# Designing a minibinder around a target tryptophan

A tryptophan on a helix, surrounded by leucines, tyrosines and an isoleucine, is the landmark of this binding site. The target is ABC-three component system middle component 6 from Bacillota, possibly just one domain of it, and the binder is a helical protein of 89 residues. All structures and binding effects here come from computation, not measurement.

Target sequence: MIINIDREPKYSLYYIGGIILELLNKNHKISIENLYKNVKVMIDENLHIDFLYYSLDWLYILSLIKVNENKVMLC

Starting binder: MHLFKLFLFYAKNLKSPSSKRVRRAVIRVFEDHMESLERIESEEDFERVKKEIYEEADRVAKGLSPEEAEIFYKKVKLGLELFHRMYLN

The two are predicted to dock like this:
């Protein structure tokens, strides 16, 4: 792993997860592709999609989101 | 951190298919160990933090019903697998 979390807080699962939850609060159902586009705009255009998936997995583990047919929704 | 507070707000207030007690328990277990997980550099580091997390999980699980505890331990395991993949892969 080449990511230094202490030096790049924008790649924290808590930070990315918070942004995802904020977007879903404004738009109840969002495709994964649109989430990625919005998260990149808010954080870093070079954000690798894997970090979106890690953050979604964390939110899913916490039962804060559900995913159906590439759509993400608040639980 | 401002966005971290938003995460905690949504985690506390959103309805969920699993009980709020299970979600809060998982958050509690990981909250105090998140910095240690983010700093792992080896399998040895991960195994040490994993042991500490399961010790905390055993304490937290005492406040859960058997059904809640089963779900709780599955989520703790999934969380550990996620962090292992993120920080050591």
């Amino acid at each position: 792993m080449i990511i230094n979390i202490d030096r790049e807080p924008k790649y924290s699962l808590y930070y990315i997860g918070g942004i995802i939850l904020e977007l879903l609060n404004k738009n109840h159902k969002i495709s994964i592709e649109n989430l990625y586009k919005n998260v990149k705009v808010m954080i870093d255009e070079n954000l690798h999609i894997d970090f979106l998936y890690y953050s979604l997995d964390w939110l899913y583990i916490l039962s804060l989101i559900k995913v159906n047919e590439n759509k993400v929704m608040l639980c | 951190m401002h966005l971290f507070k938003l995460f905690l707000f949504y985690a506390k207030n959103l309805k969920s298919p699993s009980s709020k007690r299970v979600r809060r328990a998982v958050i509690r277990v990981f909250e105090d160990h998140m910095e240690s997980l983010e700093r792992i550099e080896s399998e040895e580091d991960f195994e040490r933090v994993k042991k500490e997390i399961y010790e905390e999980a055993d304490r937290v699980a005492k406040g859960l019903s058997p059904e809640e505890a089963e779900i709780f331990y599955k989520k703790v395991k999934l969380g550990l697998e996620l962090f292992h993949r993120m920080y050591l892969n």

Initially, the binder's first, second and fourth helices meet the surface around that tryptophan, Trp58. Each design is compared with the baseline, the best binder so far, and its replacements carry forward only if it becomes the new baseline.

## Tyr10Phe/Met86Trp

The predicted verdict on Tyr10Phe/Met86Trp is strongly unfavorable, and no reliable pose emerges. Phenylalanine lacks the hydroxyl of binder Tyr10, which hydrogen-bonds to target Asn25. On helix 4, a rigid indole replaces a flexible methionine lying against target Leu13, Phe51 and Tyr54. Crowding there is plausible, but either replacement could be responsible.

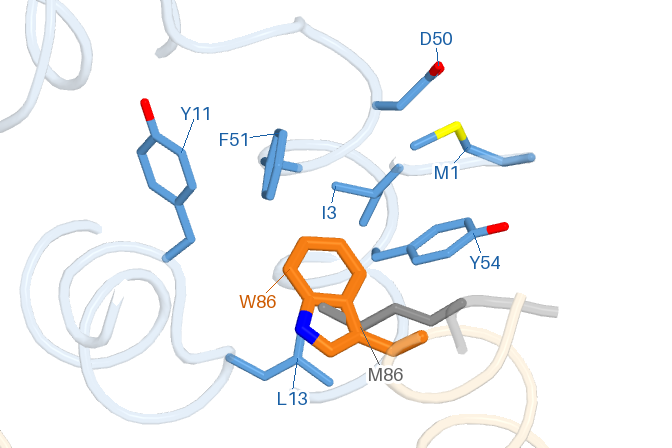
Met86Trp near target Leu13, Phe51 and Tyr54, with the old side chain gray, the new one orange and target residues blue. Throughout, dashed lines are the polar contacts of just the one model drawn; the discussion ignores those that don't recur across predictions.

## Leu82Gln/Tyr87Phe

With Leu82Gln/Tyr87Phe, the baseline is predicted to remain by far the better binder, and the variant has no dependable pose. Binder Leu82 nestles among target Leu13, Tyr54, Asp57 and Trp58, a largely nonpolar setting that probably suits an amide poorly. Binder Tyr87 has no stable contact at this stage, though losing its hydroxyl may still matter.

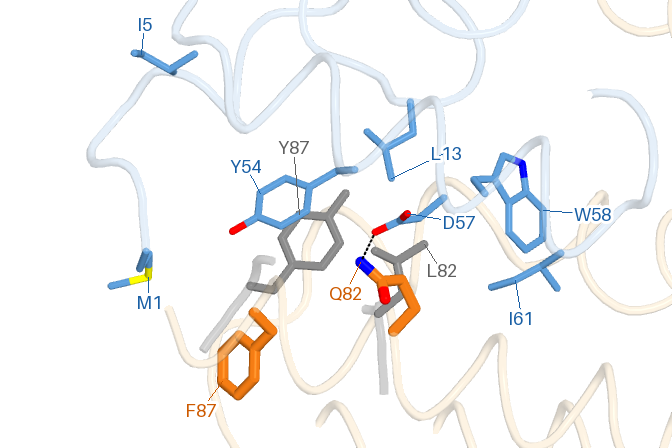
Leu82Gln/Tyr87Phe with target Leu13, Tyr54, Asp57, Trp58 and Ile61.

## Leu3Ala/Phe83Tyr

For Leu3Ala/Phe83Tyr, we expect stronger binding than the baseline's. On helix 1, alanine reaches target Tyr15 and Ile19 as leucine did. On helix 4, tyrosine keeps target Leu13 but loses Trp58. The gain may be indirect: binder Glu31 forms a backbone-mediated hydrogen bond with target Tyr14, and binder Arg85 a salt bridge with target Asp57. This design becomes the baseline.

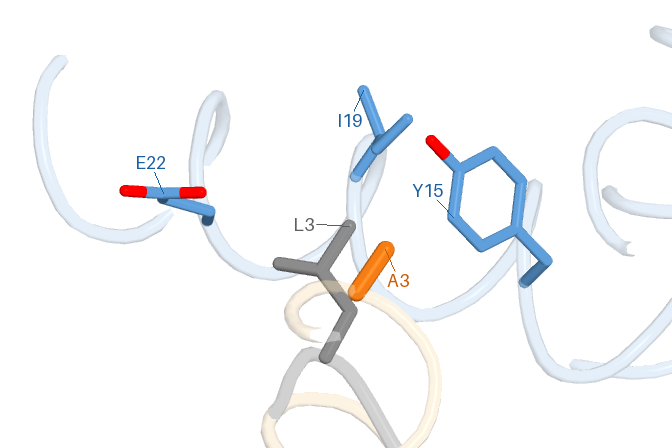
Leu3Ala beside target Tyr15, Ile19 and Glu22.

## Ser16Thr/Lys75Val

Ser16Thr/Lys75Val is predicted to weaken binding sharply, leaving the pose uncertain. Binder Ser16, in a loop, only grazes target Ser63. Binder Lys75 does more, resting against target Ile61 and hydrogen-bonding to its backbone and to Ser63. Valine has neither the reach nor the amino group, making it the likelier cause.

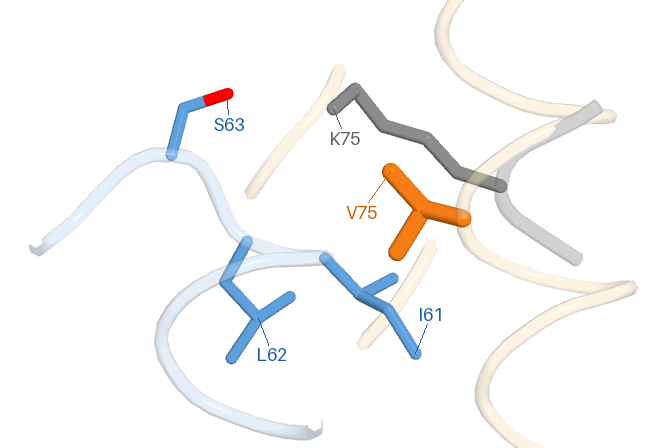
Lys75Val, overlaid on the earlier pose, near target Ile61, Leu62 and Ser63.

## Leu14Val/Phe30Met

Evaluated for binding, Leu14Val/Phe30Met receives an unfavorable prediction. Both binder positions keep their partners, target Leu64 for residue 14 and target Trp58 for residue 30, and binder Ala11 gains contact with Leu64. The contacts alone do not explain the decline, although a shorter branch and a missing ring may cover those partners less well.

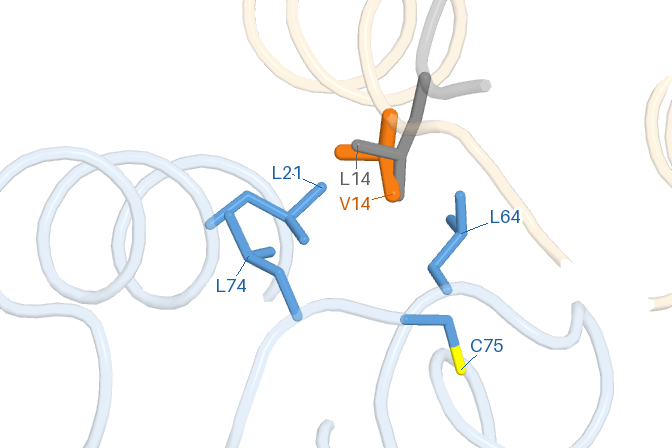
Leu14Val among target Leu21, Leu64, Leu74 and Cys75.

## Ala3Asp/Lys75Ala

Looking at Ala3Asp/Lys75Ala, the computed verdict is heavily unfavorable, with no trustworthy pose. Aspartate brings charge to a binder position touching target Tyr15 and Ile19, while alanine removes the lysine's hydrogen bonds to target Ile61 and Ser63. Both designs lacking Lys75 lose their pose, which implicates the lysine without isolating it.

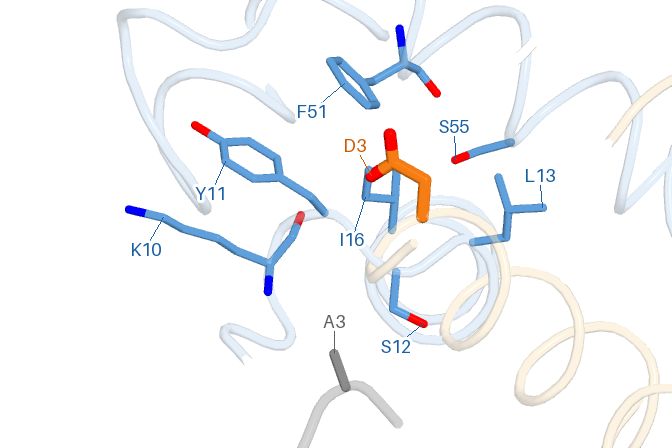
Ala3Asp, overlaid on the earlier pose, with target Lys10, Tyr11, Ser12, Leu13 and Phe51.

## Gly79Ala/Met86Ala

If Gly79Ala/Met86Ala goes ahead, the baseline is predicted to be outperformed. Binder Gly79 merely brushes target Ile61, whereas alanine sets a methyl against Trp58 and generally stabilizes a helix. Binder residue 86 gives up target Leu13 and Phe51 but retains Tyr54.

Elsewhere, binder Phe7 meets target Leu21, binder Glu38 hydrogen-bonds to target Ser12, and binder Arg39 no longer sits near the like charge of target Arg7. Both alanines enter the baseline.

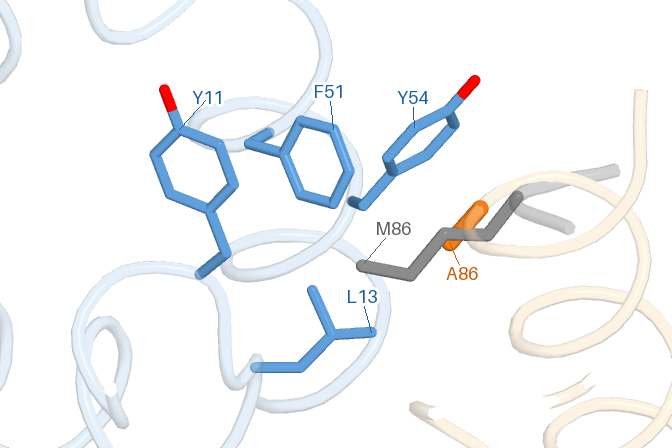
Met86Ala near target Tyr11, Leu13, Phe51 and Tyr54.

## Phe4His/Tyr83Phe

The Phe4His/Tyr83Phe variant is expected to bind about as well as the baseline, which stays. Histidine preserves binder residue 4's contact with target Tyr14. Binder Tyr83 by now touches both target Leu13 and Trp58, and so does phenylalanine, suggesting that the ring matters more than its hydroxyl. Contacts gained and lost elsewhere apparently balance.

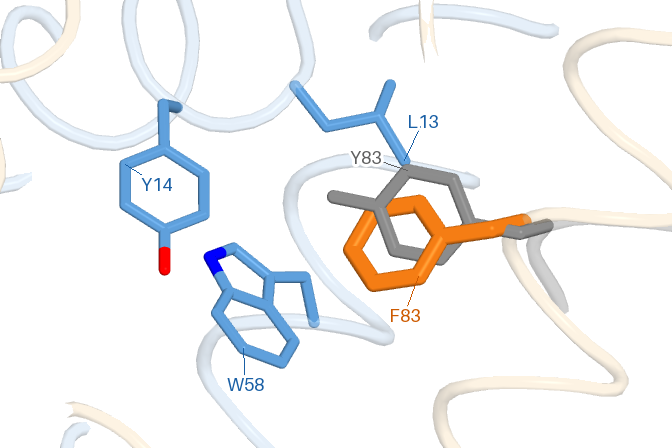
Tyr83Phe beside target Leu13, Tyr14 and Trp58.

## Tyr10Arg/Ala86Met

Tyr10Arg/Ala86Met greatly weakens predicted binding. Arginine at binder position 10 keeps target Leu21 but loses the hydrogen bond to Asn25. Methionine regains target Leu13 and Phe51, yet neighboring binder Tyr87 loses its contact with Leu13 and the hydrogen bonds it now makes to the backbone of target Tyr11 and Leu13. A small residue 86 may therefore leave room for Tyr87, though the arginine could share the blame.

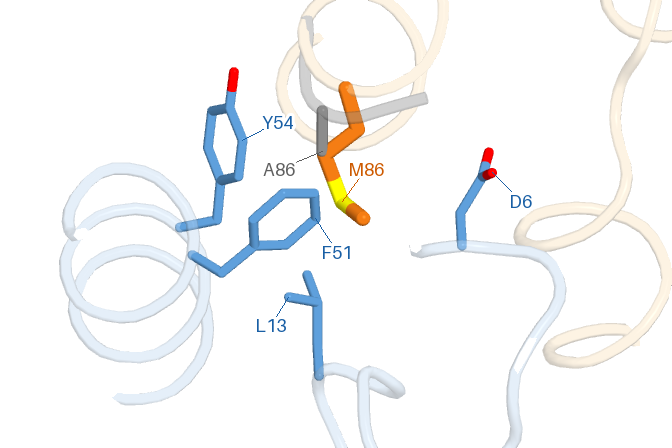
Ala86Met near target Asp6, Leu13, Phe51 and Tyr54.

## Glu35Leu/Tyr87Thr

The computed call on Glu35Leu/Tyr87Thr is strongly unfavorable. Binder residue 35 has no lasting target contact in either form. Binder Tyr87, however, lays its ring against target Leu13 and Phe51 and hydrogen-bonds to the backbone of Tyr11 and Leu13. Threonine only skims target Ile3, so a hydroxyl without the ring's reach seems insufficient.

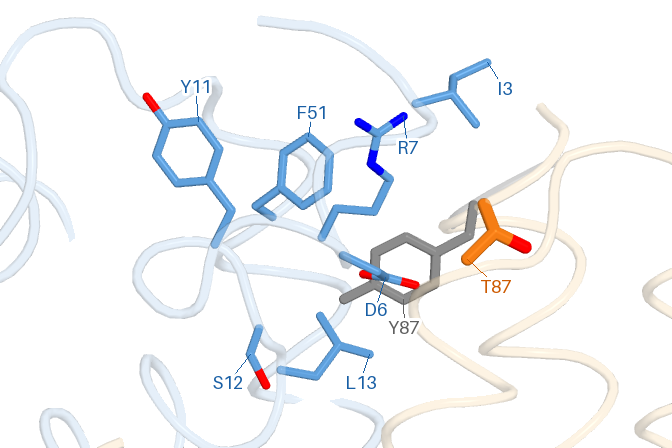
Tyr87Thr with target Ile3, Tyr11, Ser12, Leu13 and Phe51.

## Met1Gln/Tyr10Phe

For Met1Gln/Tyr10Phe, the predicted verdict is unfavorable. Glutamine loses binder Met1's faint contact with target Tyr15, and phenylalanine keeps neither of Tyr10's partners, target Leu21 and Asn25. Binder Phe7 also leaves target Tyr14, although binder Met34 gains Trp58. Helix 1 appears to loosen its hold.

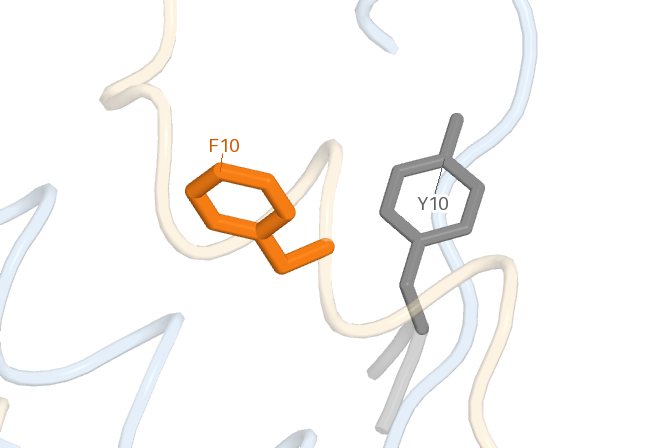
Tyr10Phe, with the old binder overlaid on the new pose and no target residue near enough to draw.

## Phe30Trp/His84Lys

With Phe30Trp/His84Lys, the variant is predicted to outperform the baseline. Binder residue 30, on helix 2, still meets target Trp58, now with a broader aromatic face. This is the likelier contributor, since binder residue 84 makes no persistent contact before or after.

Binder Leu82 gains target Ile61, while helix 1 gives ground: Phe7 leaves target Leu21 and Leu59, and Tyr10 loses its bond to Asn25. Both replacements join the baseline.

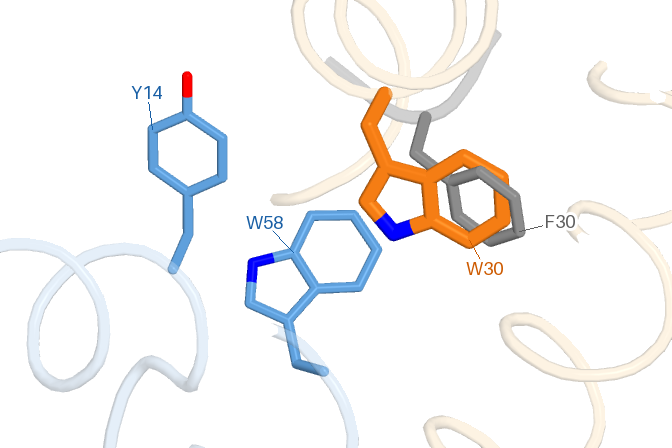
Phe30Trp beside target Tyr14 and Trp58.

## Pro17Gly/Glu31Gly

We expect Pro17Gly/Glu31Gly to bind more weakly than the baseline. Binder loop residue 17 stays clear of the target, residue 31 loses a marginal contact with target Tyr14, and Leu82 parts from target Ile61. Little direct contact is lost, so added flexibility, particularly from glycine within helix 2, may be the cost.

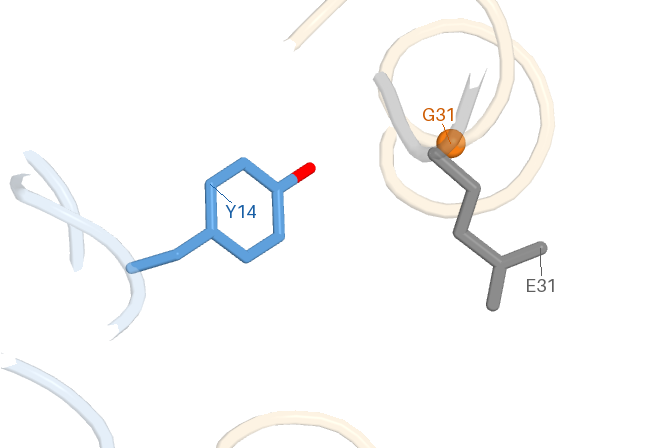
Glu31Gly near target Tyr14.

## Ala3Tyr/Ala79Leu

Ala3Tyr/Ala79Leu is predicted to weaken binding. Binder Ala3 is by now out of steady contact, whereas tyrosine reaches target Tyr15, Ile19 and Met42. Leucine at binder position 79 adds target Ile61 to Trp58. But the pose shifts: although binder Phe7 regains contacts, binder Ile27, Trp30 and Leu82 lose target Leu62, Trp58 and Ile61, respectively. The extra bulk seems to disturb the central fit.

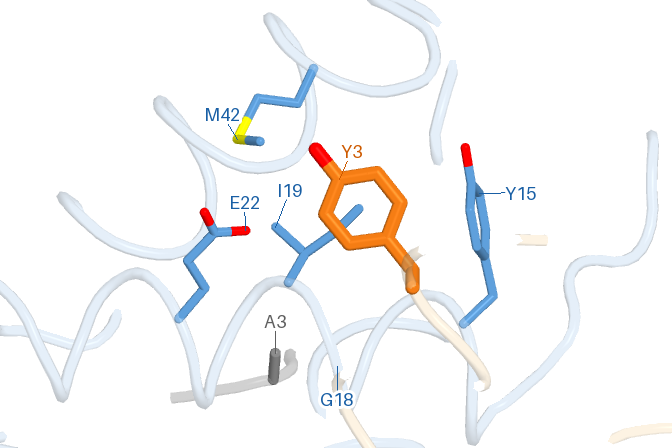
Ala3Tyr, with the old binder overlaid on the new pose, near target Tyr15, Ile19 and Met42.

## Tyr10Ala/Lys51Arg

The computed effect of Tyr10Ala/Lys51Arg on binding is roughly neutral, and the baseline stands. Neither binder position holds a target contact before or after, and the replacement on helix 3 conserves charge. Whatever Tyr10 contributed earlier, it appears dispensable in the current pose.

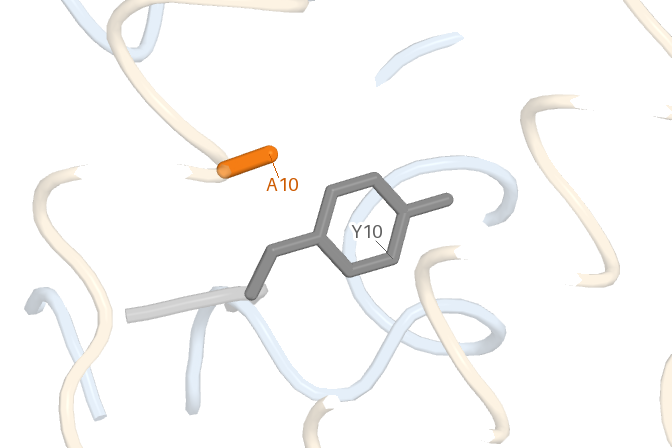
Tyr10Ala, with the old binder overlaid on the new pose and no target residue within drawing range.

## Phe7Glu/Tyr83Ile

Looking at Phe7Glu/Tyr83Ile, the predicted verdict is strongly unfavorable. Binder Tyr83 spans target Leu13 and Trp58, while isoleucine hardly reaches Leu13. The pose moves and binder Leu82 loses target Ile61. New hydrogen bonds from binder Glu31 to target Tyr14 and from binder Glu38 to the target's Leu13 backbone do not compensate. Residue 7 lacks stable target contact either way, but its new charge might disturb the binder's own fold.

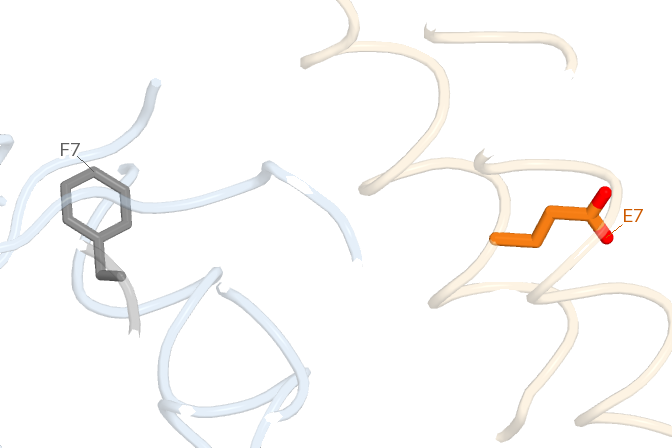
Phe7Glu, with the old binder overlaid on the new pose and no target residue close enough to show.

## What this target wants from a binder

The best design carries Leu3Ala/Phe30Trp/Gly79Ala/Phe83Tyr/His84Lys/Met86Ala. It is predicted to bind far better than the starting binder, through a confidently modelled interface.

Final binder: MHAFKLFLFYAKNLKSPSSKRVRRAVIRVWEDHMESLERIESEEDFERVKKEIYEEADRVAKGLSPEEAEIFYKKVKLALELYKRAYLN

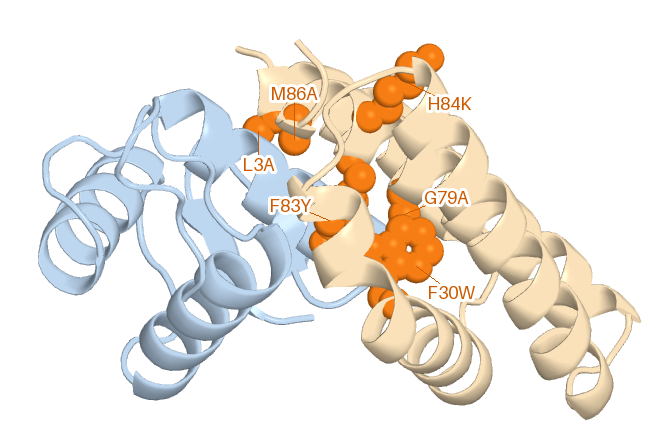
The final complex, with the target pale blue, the binder pale orange and side chains that differ from the start as orange spheres.

The predictions favor an interface carried by binder helices 2 and 4, with helix 1 no longer in steady contact. Around target Trp58, they favor nonpolar side chains of well-matched size: tryptophan at binder position 30, alanine at 79, leucine at 82, and tyrosine or phenylalanine at 83. Binder Arg23, Val26 and Ile27 cover target Leu62, while binder Met34 and Leu78 meet target Tyr14 and Ile61, respectively, though these positions were never varied.

At the edges, the predictions favor side chains that can reach polar partners. Binder Lys75 bonds to target Ser63 and the Ile61 backbone, and binder Glu38 to target Ser12. Binder Tyr87 bonds to the backbone of target Tyr11 and Leu13, apparently helped by a small neighbor at 86.

Since replacements came in pairs, the warnings are inferences. The predictions argue against shortening binder Lys75 or Tyr87, making position 82 polar, removing the ring at 30 or 83, adding bulk at 79 or 86, and putting glycine into helix 2.